# Minibinder mutations against a peptide ABC transporter substrate-binding protein

The target is a peptide ABC transporter substrate-binding protein from Gammaproteobacteria.

Target sequence: MSSIPEKDWKLFRKLQNDLTAKACELIFVKVDELAKNRAGSEHTSYLELYGLIQDEDVKIAEMFNNPTRNNVLLKLVALKSYGVFTDDQFQMFSQETQDRVDSMLELRC

Starting binder sequence: SAYRELILRFELLIGDAVMGRPEKAQRFIKYLEDKGLISKSLAAQFQEILAKPIISPADEYRLFSLFGQMFDSIVAKSVEVALEFFKQ

All structures here are computed, so every effect on binding is a prediction, not a measurement.

## Design 1: L12F and E60D

Problem: How does the starting binder respond to L12F in helix 1 and E60D in helix 4?

Solution: The pair is predicted to be strongly deleterious. Originally, binder Leu12 rests against target Met104 and Arg108, and binder Glu60 hydrogen-bonds to target Asn71. The mutant has no reliable pose, so neither the added bulk nor the shortened acid can be singled out.

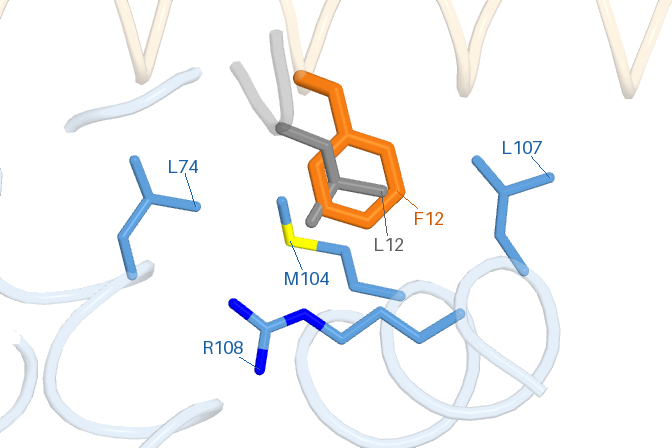
L12F, with the old side chain gray, the new one orange, and target Leu74, Met104, Leu107 and Arg108 blue. Dashes in these pictures mark polar contacts in a single prediction; a bond that most other predictions lack is treated as absent in the text.

## Design 2: E11I

Problem: What does E11I, in helix 1, do to the starting binder?

Solution: This design is far inferior by the score. Binder Glu11 lies against target Ser2, but the isoleucine variant cannot be placed with confidence. Contacts therefore do not explain the result in this sequence background.

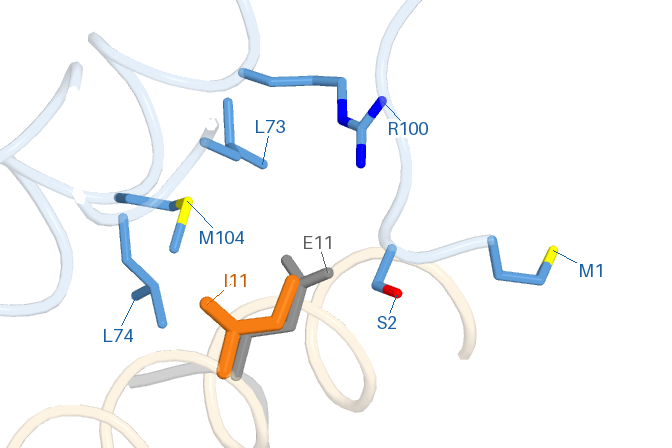
E11I laid onto the earlier design's pose, near target Met1, Ser2, Leu74 and Met104.

## Design 3: R4L and L8F

Problem: What follows from combining R4L and L8F in helix 1?

Solution: A strongly deleterious effect is predicted. Binder Arg4 hydrogen-bonds to target Ser103 and the Asp99 backbone, while binder Leu8 meets target Met104 and Leu107. A leucine side chain cannot make those hydrogen bonds, and phenylalanine may fit poorly, but the uncertain pose leaves both ideas unconfirmed.

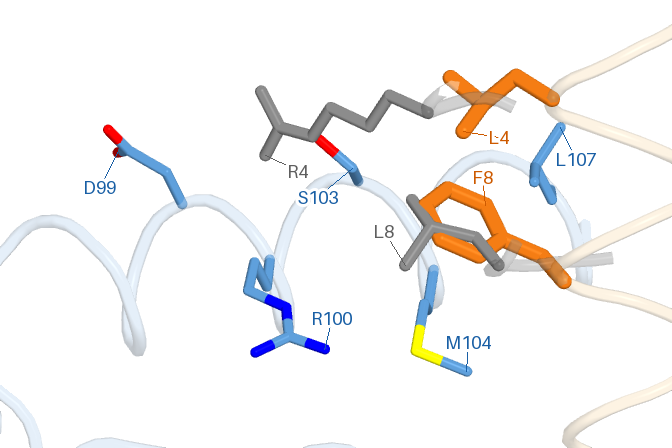
R4L and L8F beside target Asp99, Ser103, Met104 and Leu107.

## Design 4: R9F and E11T

Problem: R9F and E11T replace two charged residues of helix 1. How does the design fare?

Solution: By the score, it is far inferior to the start. Binder Arg9 originally touches target Leu107, and binder Glu11 touches target Ser2. No dependable arrangement emerges for the mutant, so the cause stays open.

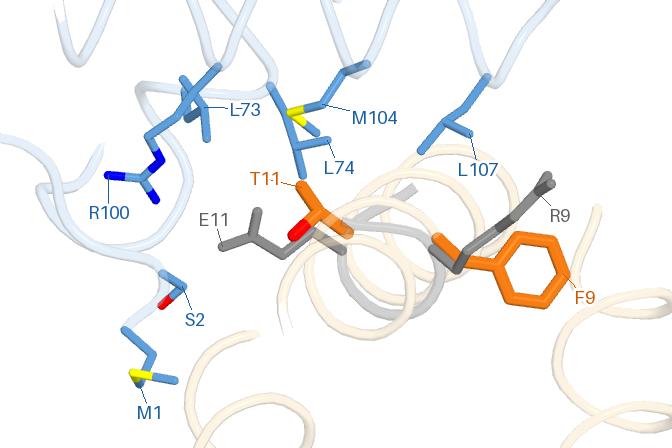
R9F and E11T superimposed on the earlier pose, with target Met1, Ser2 and Leu107.

## Design 5: L12F and F71V

Problem: What happens when L12F is paired with F71V in helix 4?

Solution: The combination is predicted to be highly deleterious, and the start remains the best design so far. It alters both binder Leu12, next to target Met104 and Arg108, and binder Phe71, next to target Met1. As with the earlier Phe12 design, the pose is unresolved, which casts suspicion on that ring without isolating it.

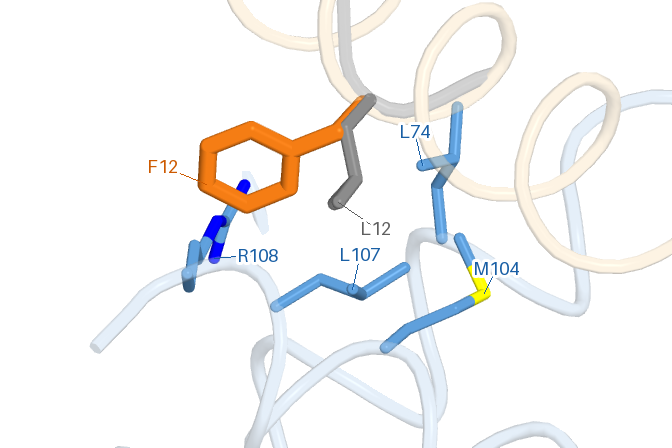
L12F placed on the earlier pose, among target Leu74, Met104, Leu107 and Arg108.

## Design 6: Y61E

Problem: What is the effect of Y61E in helix 4?

Solution: The design is far superior by the score and becomes the best design so far. Binder Tyr61 only grazes target Asn70, whereas Glu61 hydrogen-bonds to target Thr68 and Asn70 and sits against Thr68. A flexible carboxylate probably suits the hydrogen-bond donors of this polar loop better than a bulky aromatic side chain does.

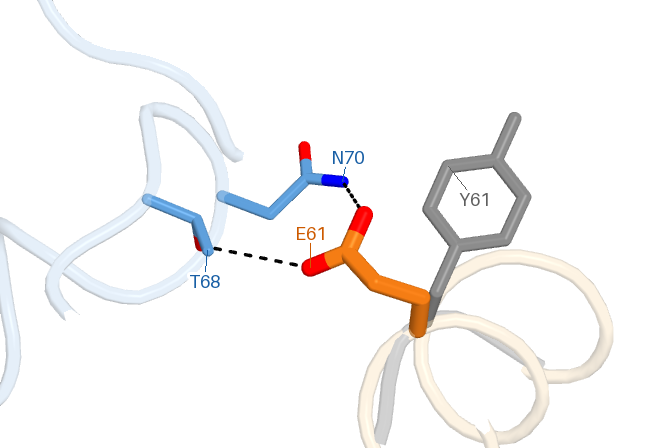
Y61E facing target Thr68 and Asn70.

## Design 7: E61N

Problem: How does E61N, at the same position, compare?

Solution: It is predicted to be deleterious, so Glu61 stays. The hydrogen bonds to target Thr68 and Asn70 give way to marginal contact, although binder Glu5 gains a contact with target Leu107. Asparagine is shorter and uncharged, suggesting that this loop needs reach or charge as well as polarity.

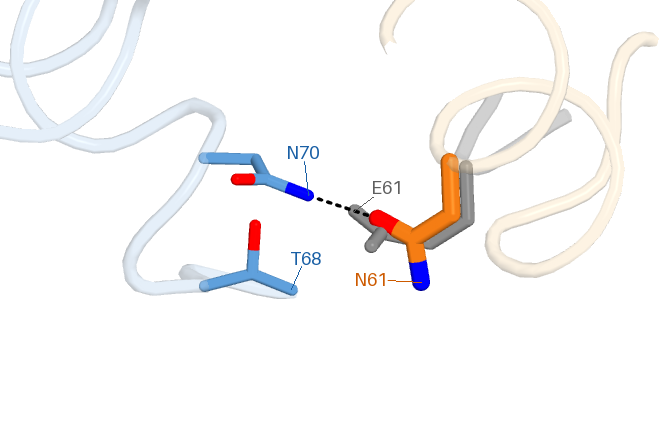
E61N next to target Thr68 and Asn70.

## Design 8: I7E and F46A

Problem: What comes of adding I7E in helix 1 and F46A in helix 3?

Solution: Together they are predicted to be beneficial, and both are carried forward. Binder Glu7 keeps the contact Ile7 makes with target Met1 and adds a hydrogen bond to the target Ser2 backbone. Binder Phe10 and Glu11 also meet Met1, and binder Glu5 meets target Leu107. Binder position 46 has no lasting target contact before or after, but it could act through the fold, so the credit cannot be divided.

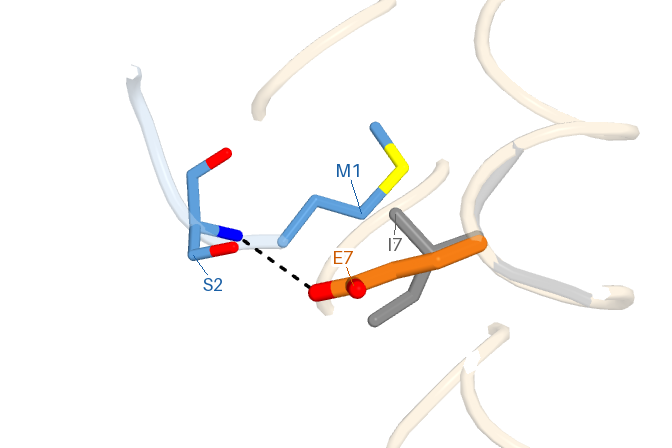
I7E alongside target Met1 and Ser2.

## Design 9: F64Q

Problem: F64Q exchanges a ring in helix 4 for an amide. What results?

Solution: The result is far inferior by the score. Binder Phe64 lies against target Met1, Asn70 and Asn71, while Gln64 offers only a hydrogen bond to the Asn70 backbone. Binder Phe71 gains contact with Met1, but binder Glu11 loses a salt bridge to target Arg100, Glu60 its packing against Asn71, and Glu61 its hydrogen bond to Thr68. The ring's broad surface may help seat the surrounding interface.

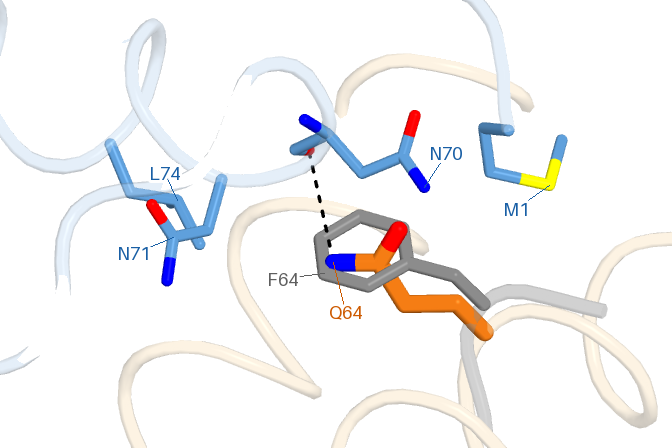
F64Q with target Met1, Asn70, Asn71 and Leu74.

## Design 10: E7D

Problem: What does shortening an acid with E7D do?

Solution: The mutation is predicted to be roughly neutral, and Glu7 is retained. Binder Asp7 still touches target Met1 but lacks the hydrogen bond to the Ser2 backbone, so that bond appears dispensable. Binder Pro57 also loses contact with target Asn66, and binder Arg4 with target Arg100. Separating those two positive charges may offset the losses.

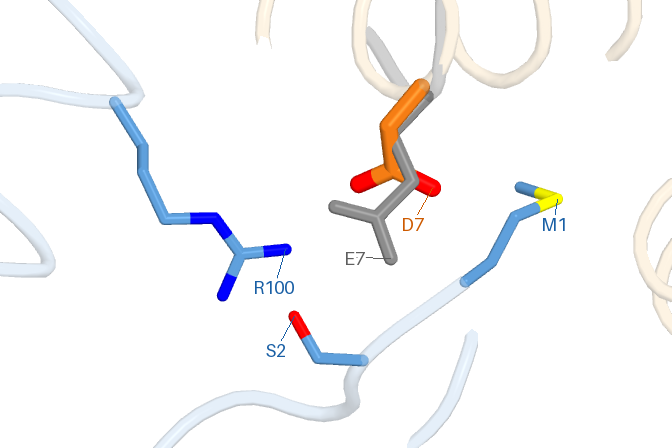
E7D near target Met1, Ser2 and Arg100.

## Design 11: G15Y and M19K

Problem: How do G15Y and M19K, further along helix 1, affect the design?

Solution: They leave it far inferior by the score. Binder Gly15 scarcely reaches target Leu74, whereas Tyr15 contacts target Glu62, Leu74 and Arg108 and hydrogen-bonds to Glu62. Binder Lys19 replaces methionine's packing against Glu62 with a salt bridge. Meanwhile, binder Glu5 and Glu60 lose their packing against target Leu107 and Asn71, respectively. The new contacts do not explain the decline, though making room for tyrosine may shift the binder.

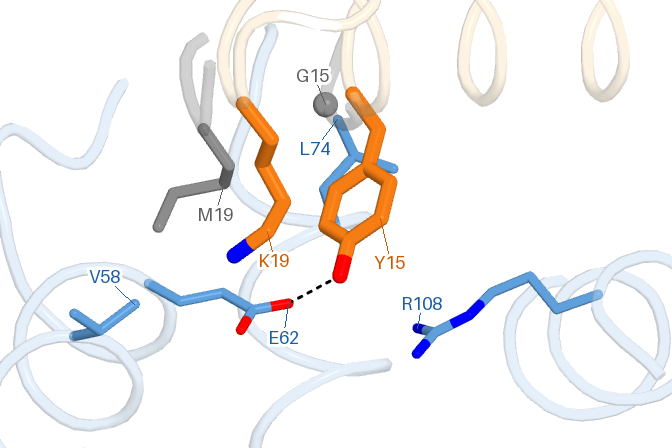
G15Y and M19K beside target Val58, Glu62, Leu74 and Arg108.

## Design 12: L8F and R9K

Problem: What is predicted for L8F with its neighbor R9K?

Solution: The prediction is strongly deleterious. Binder Phe8 keeps leucine's contacts with target Ser103, Met104 and Leu107 and adds Arg100. Binder Lys9 hardly meets Leu107, against which Arg9 rests. Either the ring fits this target helix poorly or arginine's packing matters, and the pair cannot distinguish these possibilities.

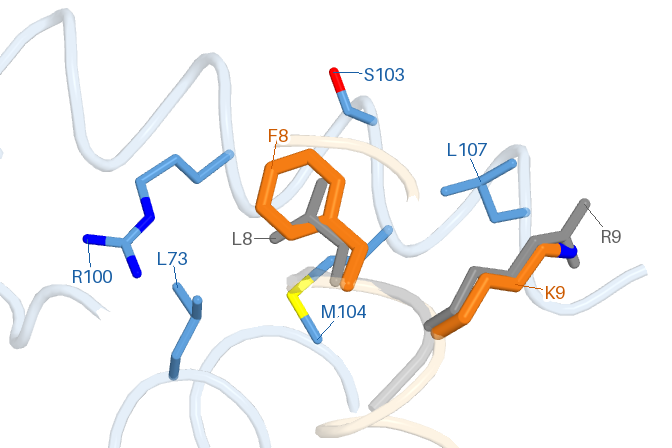
L8F and R9K with target Arg100, Ser103, Met104 and Leu107.

## Design 13: L12F and E60L

Problem: Where does a design carrying L12F and E60L stand?

Solution: By the score, it is far inferior to the best design so far. Binder Leu12 nestles against target Met104, Leu107 and Arg108, and binder Glu60 makes a hydrogen bond to target Asn71 that leucine cannot. The mutant yields no trustworthy pose. Every Phe12 design shares this result, suggesting limited room, although each carries a second mutation.

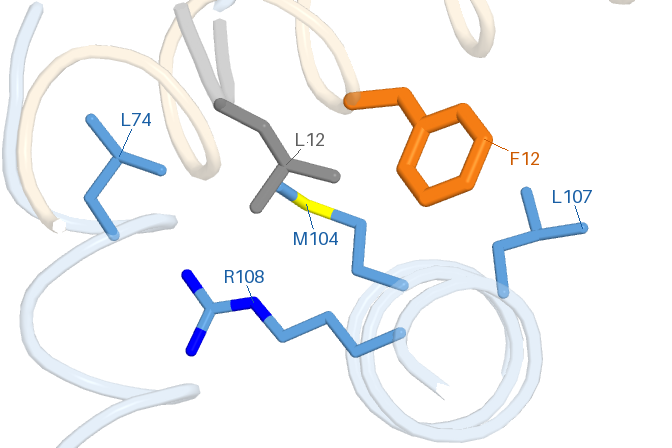
L12F amid target Leu74, Met104, Leu107 and Arg108.

## Design 14: E7P and E61R

Problem: What happens when E7P and E61R replace a glutamate in each of helices 1 and 4?

Solution: These mutations are predicted to be highly deleterious. Binder Pro7 loses the hydrogen bond to target Ser2 and only brushes Met1. Binder Arg61 loses the hydrogen bonds to target Thr68 and Asn70, keeping faint contact with the latter. Proline may distort the helix, and arginine cannot accept hydrogen bonds as glutamate does, so either could be responsible.

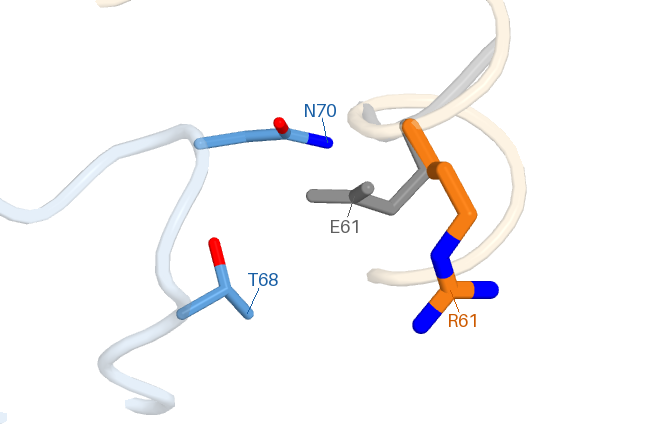
E61R opposite target Thr68 and Asn70.

## Design 15: F10M and E11I

Problem: How does the best design so far respond to F10M and E11I in helix 1?

Solution: The new design is superior by the score, and both mutations are kept. Binder Ile11 gives up glutamate's salt bridge to target Arg100 but lies against target Met1, Leu74 and Met104, a nonpolar patch that plausibly suits it. Binder Met10 makes less contact with Met1 than Phe10 does. Elsewhere, binder Phe71 gains contact with Met1 as Phe64 loses it, and binder Leu8 leaves target Leu107.

E11I alone is far inferior by the score in the starting binder, so its effect apparently depends on Met10, the previously retained mutations, or both.

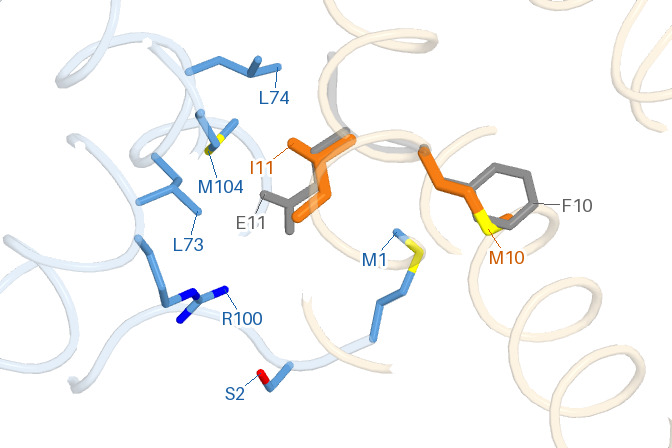
F10M and E11I near target Met1, Leu74, Arg100 and Met104.

## Design 16: E7D and F64M

Problem: What do E7D and F64M do in this background?

Solution: A strongly deleterious outcome is predicted. Binder Asp7 keeps a hydrogen bond to target Ser2 but loses the backbone bond and the Met1 contact. Binder Met64 touches target Asn70 and Asn71 as phenylalanine does, and binder Leu8 regains target Leu107. Since E7D is roughly neutral in an earlier background, losing the ring is the likelier cause, though the contacts at position 64 do not show why.

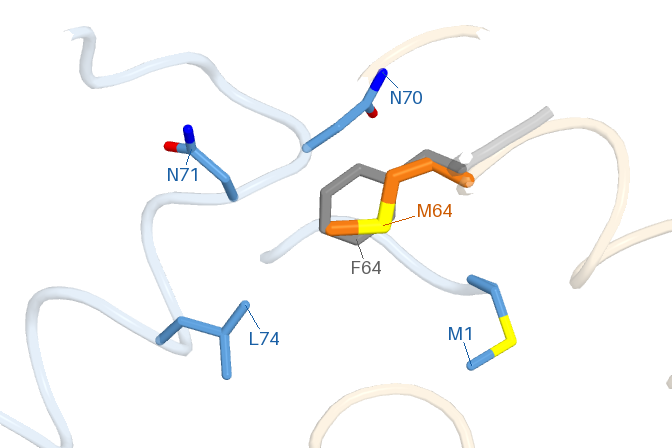
F64M beside target Met1, Asn70, Asn71 and Leu74.

## Design 17: V75K and A76E

Problem: What is the effect of adding charges to helix 4 with V75K and A76E?

Solution: The pair is predicted to be about neutral and is not carried forward. Neither binder position contacts the target consistently, before or after, which probably explains the tolerance. Binder Phe64 regains contact with target Met1 without evident benefit.

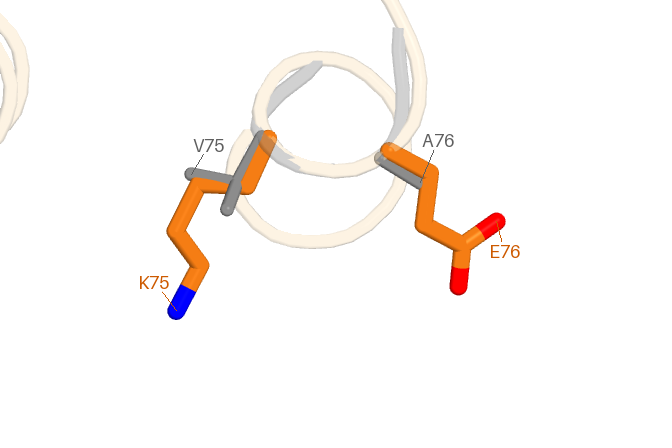
V75K and A76E, with no target residue close enough to be drawn.

## The final design: I7E, F10M, E11I, F46A and Y61E

Design 15 is the best overall. It is far superior to the start by the score, and its interface is predicted with confidence.

Final binder sequence: SAYRELELRMILLIGDAVMGRPEKAQRFIKYLEDKGLISKSLAAQAQEILAKPIISPADEERLFSLFGQMFDSIVAKSVEVALEFFKQ

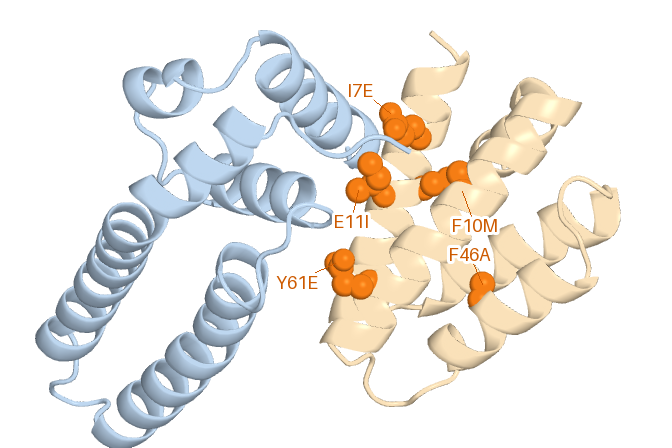
The whole final complex, with the target pale blue, the binder pale orange and the side chains that differ from the start as orange spheres.

## What this target wants from a binder

The predictions favor an interface carried by binder helices 1 and 4. On helix 4, the clearest preferences are glutamate at 61, hydrogen-bonding to target Thr68 and Asn70, and phenylalanine at 64, against target Asn70 and Asn71. Binder Glu60 bonds to Asn71, while binder Pro57 and Phe71 meet target Asn66 and Met1, respectively.

On helix 1, they favor aliphatic side chains around target Met104: binder Leu8, Leu12 and, in the final background with Met10, Ile11. An acid at binder position 7 suits target Met1 and Ser2. Binder Arg4 bonds to the target Asp99 backbone, and binder Glu5 and Arg9 rest against target Leu107.

The predictions disfavor tyrosine or asparagine at binder position 61 and glutamine at 64. On evidence from paired mutations only, they also argue against aromatic rings at 8, 12 and 15, proline at 7, arginine at 61 and methionine at 64. Added contacts alone do not ensure better predicted binding.